# Side-chain replacements in a nanobody designed against LolD

The target is the lipoprotein-releasing system ATP-binding protein LolD: MNNENIIEIHKLKKSYDKGKIKALNGIDLEIKKGEFVSIIGPSGSGKSTLLNMLGALDTADEGTINVAGVDLTKSRDLSQFRSKEIGFVFQLHNLIPNLTVLENVQIPMLETHLSSEKREERAMELLKSVQLEDKVNQRPTKLSGGQRQRVAIARALVNHPSIVLADEPTGSLDSKTGDIILDLLKDLHKKENVTLVMVTHEPYVANLAERSITVKDGKIIEEKINT

The starting nanobody, numbered sequentially along its chain: QVQLQESGGGLVQPGGSLRLSCAASGRLSSNSVPSWFRQAPGKEREFVAVAFGNGLITFYADSVQGRFTVSRDDAKNTVYLQMNSLKPEDTAVYYCAITEPTSKGDSTEYWGQGTQVTVSS

Computed backbone of the complex, before any changes:
């Protein structure tokens, strides 16, 4: 078997407040292309800091981190890396209320060379896949929380990312709606052949992934294969 | 309630630069989403820029791509729009908007009153 890792982290450390808060304290982690992995831990465990490192939303103090063939510790322009390789799903969806559903999904494509017509076609394709094609001209305020999260998932996938990073994607949803969103993420992970990394504090959500990584006090304390 | 106050507009020659500031009256969460819109006379308000991911994930309208940069400074509770290589077509009232998500999955949208930018020779 050759090297199929899409994420490689070695001895990763991150501190805040001049070293007083050791958010990551020696993380070693490998994730294979096309894997669905969950990162679970209590508040303050470092799980969100780890996701932020993977998305190039923060920089490490020590160690190495390679994501989708990019060394995040040595690269100088990470904005193109984020827009090209990473799809983000936020807990609070972060849709722009003054834009329509169709416009929100197109936002990540504004950095591409695609015509406005081709951006619209791609966004429509994804909105059909999340079953919101009948709502494309509506604003987020007319949608339920679950529908808004489906728009955010479509937005995360619009640029054909290698990796989707989801931060508590069902944390603001009731359990029934949350299960529908989790099923959608799982289906799209397979259909789009993307690597999915999901942060959660809920064990039942973590168990939906192929593999769960438990983080506590900035360290990985357990790894579990879910079957 | 958060109140937004824009500043930094004015008259500038084509090719010039301006930096707009948007000061918030209260502390904004790291999950807040600042954006900029503009409205030229007789036209509808249009999207200019947005910043997700605590200011690190940024996107721009086609008409300003490569010329404008949105940023935030959490210590000053301020959002910026750096505008370079300005064109007469950039003449508009510029509005800062900040979307503050709530724990219930809703969001609150705050708007400033706008600042005039005029680009003419």
């Amino acid at each position: 078997m050759n090297n199929e890792n899409i994420i490689e982290i070695h001895k990763l450390k991150k501190s805040y407040d001049k070293g007083k808060i050791k958010a990551l304290n020696g993380i070693d982690l490998e994730i294979k292309k096309g894997e669905f992995v969950s990162i679970i831990g209590p508040s303050g465990s470092g799980k969100s800091t780890l996701l932020n490192m993977l998305g190039a939303l923060d920089t490490a103090d020590e160690g190495t981190i390679n994501v989708a063939g990019v060394d995040l510790t040595k690269s100088r322009d990470l904005s193109q890396f984020r827009s090209k390789e990473i799809g983000f799903v936020f807990q609070l969806h972060n849709l722009i209320p003054n834009l329509t559903v169709l416009e929100n999904v197109q936002i990540p494509m504004l950095e591409t060379h695609l015509s406005s017509e081709k951006r619209e076609e791609r966004a429509m394709e994804l909105l059909k896949s999340v079953q919101l094609e009948d709502k494309v001209n509506q604003r987020p305020t007319k949608l339920s929380g679950g529908q808004r999260q489906r728009v955010a998932i479509a937005r995360a996938l619009v640029n054909h990312p290698s990796i989707v990073l989801a931060d508590e994607p069902t944390g603001s949803l009731d359990s029934k709606t949350g299960d529908i969103i989790l099923d959608l993420l799982k289906d799209l992970h397979k259909k789009e052949n993307v690597t999915l990394v999901m942060v959660t504090h809920e064990p039942y959500v973590a168990n939906l992934a192929e593999r769960s990584i438990t983080v506590k006090d900035g360290k990985i304390i357990e790894e579990k294969i879910n079957t | 309630q958060v109140q937004l106050q824009e500043s930094g507009g004015g008259l500038v020659q084509p090719g010039g630069s301006l930096r707009l500031s948007c000061a918030a009256s209260g502390r904004l969460s790291s999950n807040s989403v600042p954006s900029w819109f503009r409205q030229a006379p007789g036209k509808e308000r249009e999207f200019v820029a947005v910043a997700f991911g605590n200011g690190l994930i940024t996107f721009y309208a086609d008409s300003v791509q490569g010329r404008f940069t949105v940023s935030r400074d959490d210590a000053k509770n301020t959002v910026y729009l750096q505008m370079n290589s300005l064109k007469p077509e950039d003449t508009a009232v510029y509005y800062c908007a900040i979307t503050e998500p709530t724990s219930k999955g809703d969001s609150t949208e705050y708007w400033g009153q706008g600042t005039q930018v005029t680009v003419s020779s």

All structures here are computed, and every gain, loss or tie in binding is a prediction rather than a measurement.

1. Problem: What does Leu56→Glu/Phe59→Leu do in the nanobody's CDR2?

Solution: The modelled interface deteriorates sharply, so the starting design remains the parent. Glu56 still touches LolD Leu57, and Leu59 keeps the phenylalanine's partners, LolD Ile107, Pro108 and Glu111. Framework Gln65, however, loses its hydrogen bond to the target's Leu110 backbone. A charge beside a leucine, or a smaller side chain at 59, may fit less well.

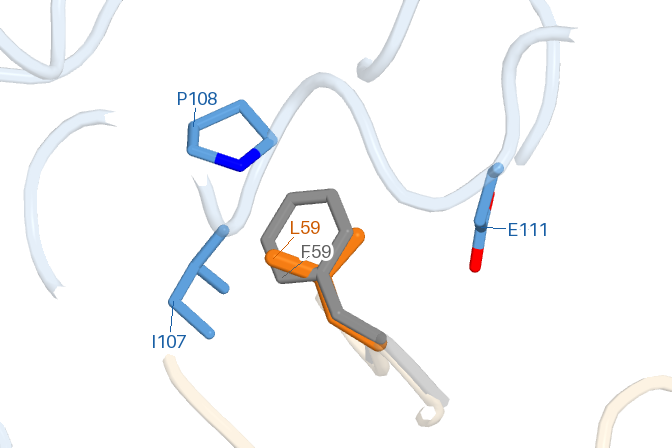
Phe59→Leu beside LolD Ile107, Pro108 and Glu111, with the old side chain gray, the new one orange and target residues blue. Dashes in these pictures mark polar contacts in a single prediction; the discussion ignores those that don't recur across predictions.

2. Problem: How does Pro34→Ala/Glu109→Asp, spanning CDR1 and CDR3, compare?

Solution: The modelled interface improves, and this mutant becomes the parent. Neither residue at 34 steadily touches the target, and Asp109 rests on LolD Pro97 as glutamate did. Nanobody Asn31 gains a backbone hydrogen bond to LolD Asn94, although CDR3 loses contacts through Thr99 and Gly105. Removing the proline may let CDR1 settle differently.

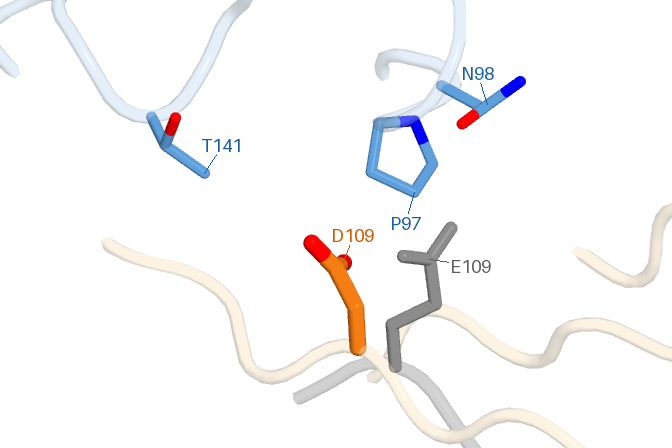
Glu109→Asp with LolD Pro97, Asn98 and Thr141.

3. Problem: What follows from Phe52→Tyr/Leu56→Ile in CDR2?

Solution: The pair improves the modelled interface and is carried forward. Tyr52 keeps LolD Asn94 and Arg155 while trading Ile96 for Phe90. Ile56 stays against LolD Leu57 but loses the backbone hydrogen bond to the target's Arg82, and nanobody Asn31 now reaches LolD Leu92. Tyrosine's ring and hydroxyl plausibly suit these mixed aromatic and polar surroundings, though either replacement could be responsible.

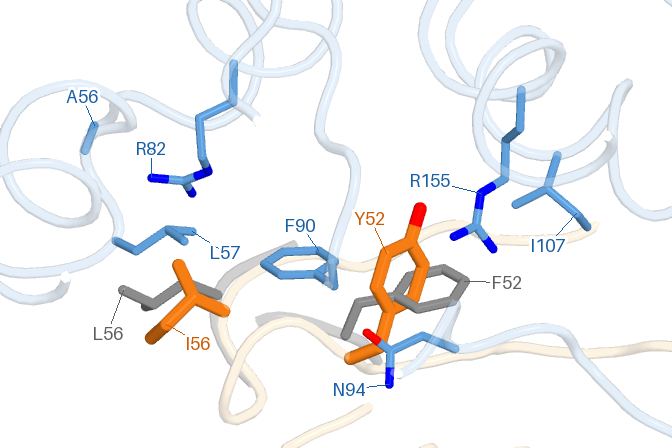
Phe52→Tyr/Leu56→Ile among LolD Leu57, Arg82, Phe90, Asn94 and Arg155.

4. Problem: How does the parent respond to Phe59→Gln/Asp109→Trp?

Solution: Its modelled interface deteriorates badly, and the mutant is dropped. Gln59 holds LolD Ile107 and Pro108 but loses Glu111. Trp109 spreads beyond the target's Pro97 to Ile96, Pro140 and Thr141, yet nanobody Gln65 and Gly105 lose hydrogen bonds. The wider contact apparently cannot offset those losses and a polar side chain on a hydrophobic patch.

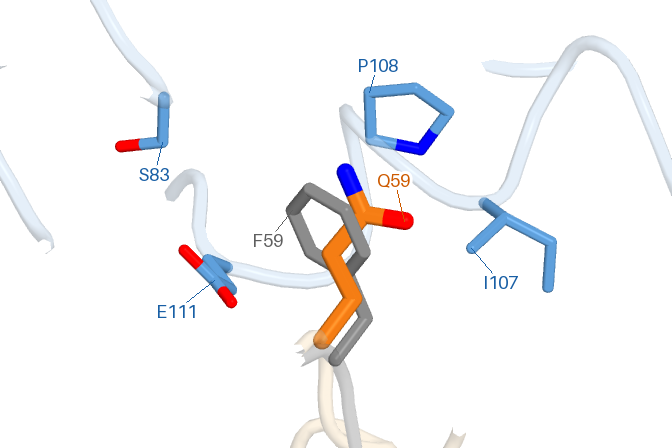
Phe59→Gln with LolD Ser83, Ile107, Pro108 and Glu111.

5. Problem: What about Ile57→Val/Asp106→Gln, in CDR2 and CDR3?

Solution: The modelled interface deteriorates, leaving the parent in place. Nanobody Ile57 touches LolD Leu57, Phe88 and Phe90, whereas the shorter valine reaches only Phe88. Neutral Gln106 reduces a salt bridge with LolD Arg148 to a hydrogen bond. Both changes probably cost something, and a new backbone bond between nanobody Gly105 and LolD Ser172 does not compensate.

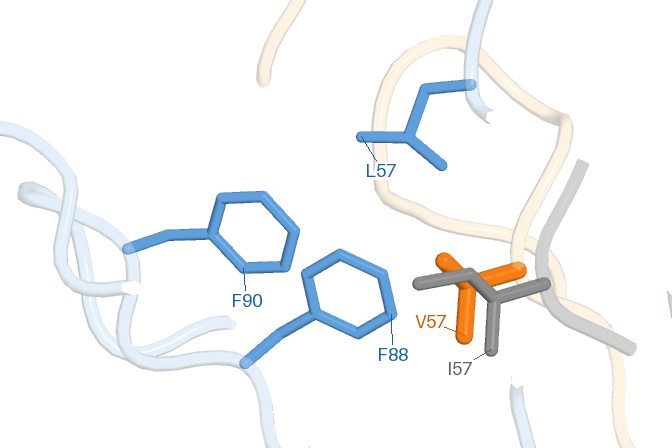
Ile57→Val with LolD Leu57, Phe88 and Phe90.

6. Problem: What is the effect of Val33→Glu/Gly53→Asn, in CDR1 and CDR2?

Solution: The modelled interface deteriorates severely, and the parent is kept. In the parent, Val33 lies against LolD Asn94, while Gly53 grazes LolD Leu57 and Phe90. The mutant cannot be placed reliably on the target, so its contacts are unknown. A buried charge at 33 or crowding at 53 are possible causes.

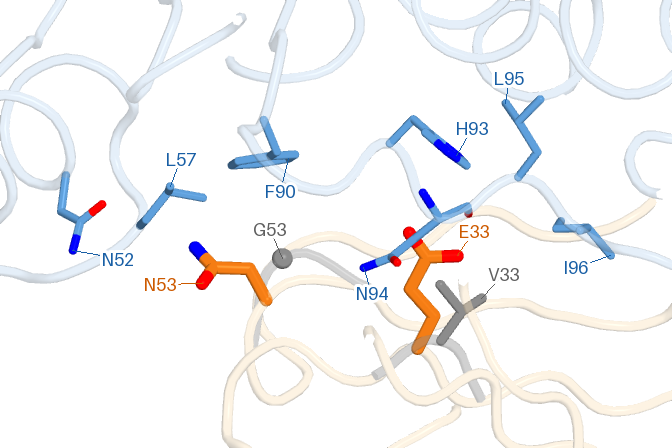
Val33→Glu/Gly53→Asn with LolD Leu57, Phe90, His93 and Asn94.

7. Problem: How does Phe59→Leu/Asp109→Lys fare?

Solution: This mutant is discarded, as the modelled interface deteriorates. The nanobody shifts on the target, and Leu59 meets LolD Ile96 instead of the patch around Ile107. Lys109 has no stable partner where aspartate touched LolD Pro97, and nanobody Asn31 loses its hold on LolD Leu92 and Asn94. The aromatic ring at 59 may help fix the orientation, though the charge reversal could also matter.

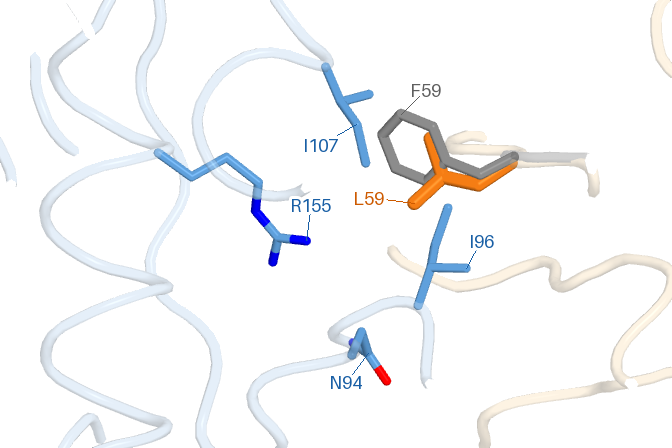
Phe59→Leu with LolD Asn94, Ile96, Ile107 and Arg155, the old binder laid onto the new pose.

8. Problem: What do Pro101→Phe/Asp109→Tyr bring to CDR3?

Solution: The modelled interface is essentially unchanged, so the parent stays. Phe101 adds LolD His93 and Asn94 to the proline's contact with Leu92, and Tyr109 touches the target's Asn98 as well as Pro97. There seems to be room for rings along this target loop, but the extra contact brings no clear benefit.

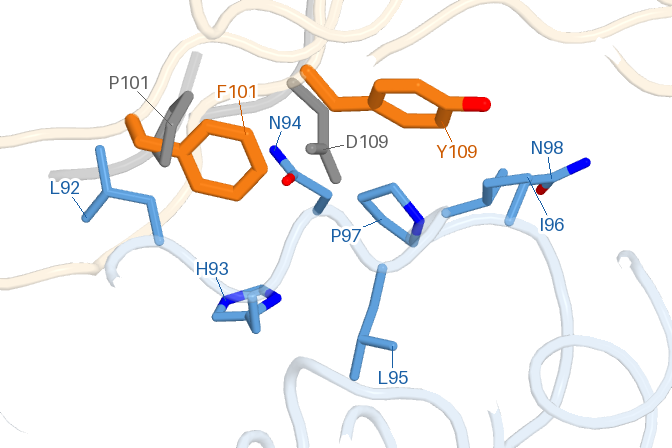
Pro101→Phe/Asp109→Tyr along the LolD loop from Leu92 to Asn98.

9. Problem: What comes of Val50→Leu/Ser103→Asp, in CDR2 and CDR3?

Solution: A large deterioration of the modelled interface rules the pair out. Leu50 keeps valine's contact with LolD Ile96 and adds Ile107, while Asp103 loses serine's faint touch on LolD Ser172. Nanobody Tyr52 comes away from the target's Asn94 and Arg155, and Gln65 loses its hydrogen bond. The longer leucine may wedge the surfaces apart.

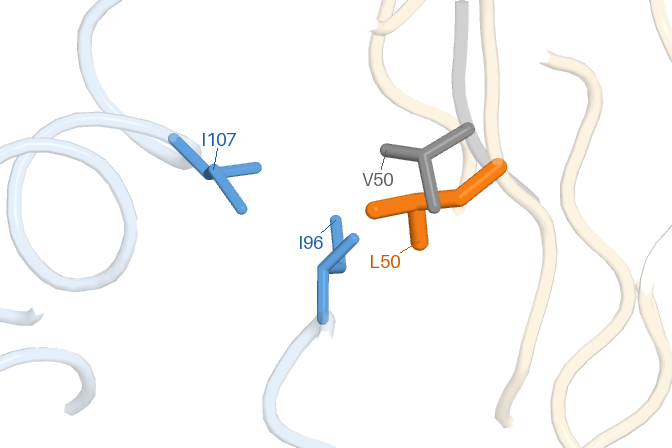
Val50→Leu with LolD Ile96 and Ile107.

10. Problem: Where does Asn54→Gly/Ser107→Glu lead?

Solution: The modelled interface improves, making this mutant the parent. In CDR3, Ser107 only brushes LolD Arg148, but the longer, acidic glutamate forms a salt bridge with it, a likely contributor. Position 54 has no steady target contact either way, though glycine may relax CDR2, where Ile56 regains its backbone bond to LolD Arg82. Nanobody Gly105 gives up its bond to LolD His93.

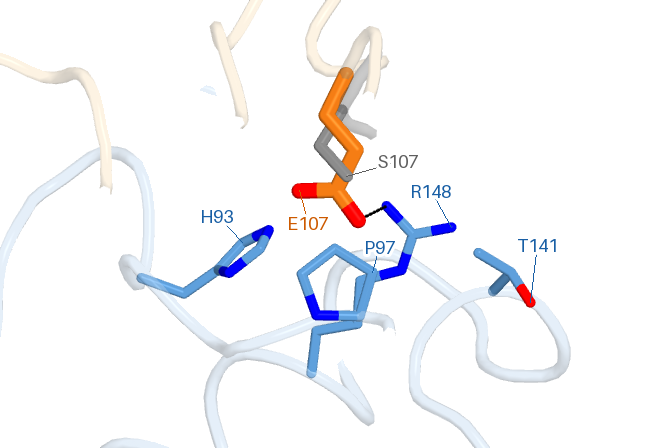
Ser107→Glu with LolD His93, Pro97, Thr141 and Arg148.

11. Problem: What happens with Ser35→Tyr/Phe59→Lys, in CDR1 and CDR2?

Solution: The modelled interface deteriorates markedly, and neither replacement is kept. Ser35 hardly meets LolD Ile96, whereas tyrosine touches the target's Pro97 and hydrogen bonds to its Leu95 backbone. Lys59 forms a salt bridge with LolD Glu111 but leaves Pro108. Nanobody Phe37, Tyr52 and Ile56 all lose contacts, suggesting that the new polar bonds come at the expense of overall fit.

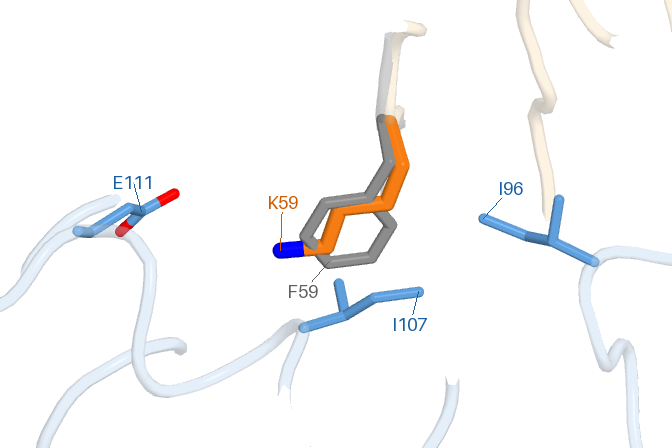
Phe59→Lys with LolD Ile96, Ile107 and Glu111, the old binder laid onto the new pose.

12. Problem: How does CDR1 respond to Val33→Ile/Ser35→Arg?

Solution: The parent stands, because the modelled interface deteriorates steeply. Ile33 meets LolD Asn94 as valine did, and Arg35 lies along the target's Ile96 and Pro97 while hydrogen bonding to Asn98. Nanobody Phe47, Tyr52 and Gln65 each lose a contact. As with tyrosine, a large residue at 35 may push its neighbors off the target.

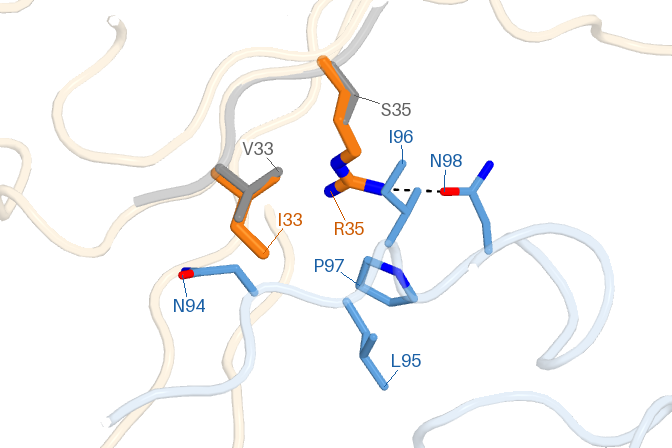
Val33→Ile/Ser35→Arg along the LolD loop from Asn94 to Asn98.

13. Problem: What does Asn31→Ser/Phe59→Thr change?

Solution: The modelled interface deteriorates, and the mutant is set aside. Ser31 only skims LolD Leu92 and Asn94, losing asparagine's packing and backbone hydrogen bond. Thr59 swaps LolD Pro108 for Leu110, and nanobody Tyr52 parts from LolD Arg155. Both smaller side chains probably fill their sites less well.

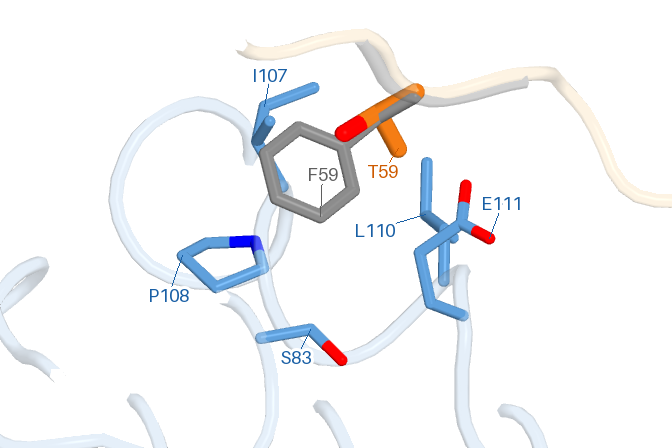
Phe59→Thr with LolD Ile107, Pro108, Leu110 and Glu111.

14. Problem: What results from Thr58→Ile/Phe59→Trp in CDR2?

Solution: Deterioration of the modelled interface leaves the parent unchanged. Ile58 loses threonine's marginal contact with LolD Glu111, while Trp59 keeps phenylalanine's partners and adds LolD Ser83. Despite some new packing elsewhere, nanobody Tyr52 loses LolD Arg155, Thr99 loses LolD Pro97, and Ile56 loses its backbone bond. The bigger ring may disturb the surrounding fit.

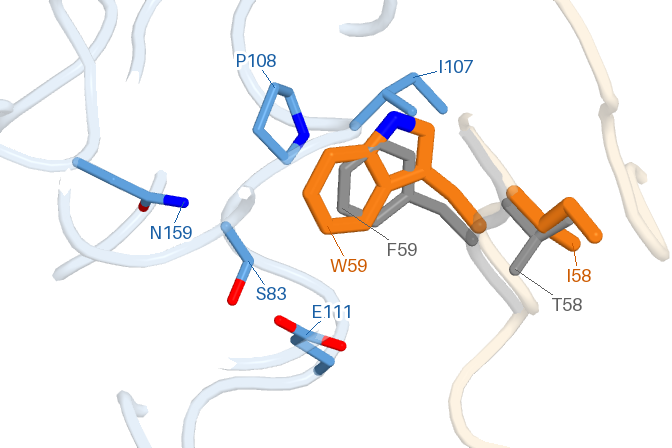
Thr58→Ile/Phe59→Trp with LolD Ser83, Ile107, Pro108 and Glu111.

15. Problem: How does Thr99→Val/Glu107→Pro in CDR3 compare?

Solution: The modelled interface deteriorates, so the parent is retained. Val99 touches LolD Pro97 just as threonine did. Pro107 rests on LolD His93 but cannot form a salt bridge with Arg148, which pairs with nanobody Asp106 instead. Ile56 also loses its backbone bond. The result suggests that glutamate serves better here, although proline may also constrain the loop.

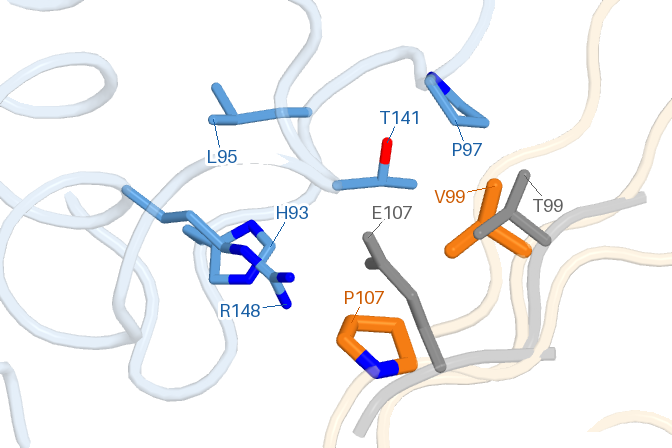
Thr99→Val/Glu107→Pro with LolD His93, Pro97, Thr141 and Arg148.

The best design is mutant 10, which carries Pro34→Ala/Phe52→Tyr/Asn54→Gly/Leu56→Ile/Ser107→Glu/Glu109→Asp. Its interface is confidently predicted, and its computed binding is far better than the starting design's.

Its sequence is: QVQLQESGGGLVQPGGSLRLSCAASGRLSSNSVASWFRQAPGKEREFVAVAYGGGIITFYADSVQGRFTVSRDDAKNTVYLQMNSLKPEDTAVYYCAITEPTSKGDETDYWGQGTQVTVSS

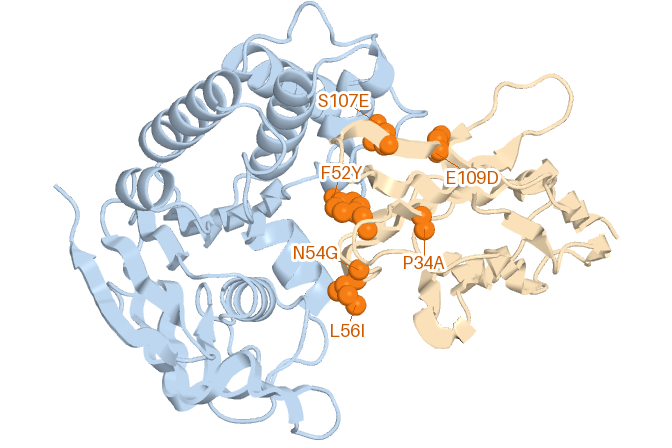
The whole final complex, with LolD pale blue, the nanobody pale orange and side chains that differ from the start as orange spheres.

So what does LolD want? Replacements always came in pairs, so individual preferences are inferences. The predictions favor a hydrophobic CDR2 face: Ile56 and Ile57 against the target's Leu57, with Ile57 also reaching its Phe88 and Phe90, Tyr52 beside LolD Phe90, Asn94 and Arg155, and a compact Val50 on LolD Ile96. Phe59 appears well matched to the target's helical Ile107 and Pro108, since every mutant replacing it fares worse.

Nanobody Asn31, Val33, Thr99, Pro101 and Asp109, with framework Phe37, Phe47 and Trp111, line the LolD loop from Leu92 to Leu99. Among polar contacts, the predictions favor an acid at nanobody position 107 facing LolD Arg148, while retaining Asp62's salt bridge to LolD Arg119 and Gln65's bond to the target's Leu110 backbone.

They disfavor bulk at nanobody positions 35 and 50, shortening Ile57, and possibly charge at 33 or 56. Above all, they favor preserving the existing fit over new contacts that dislodge their neighbors.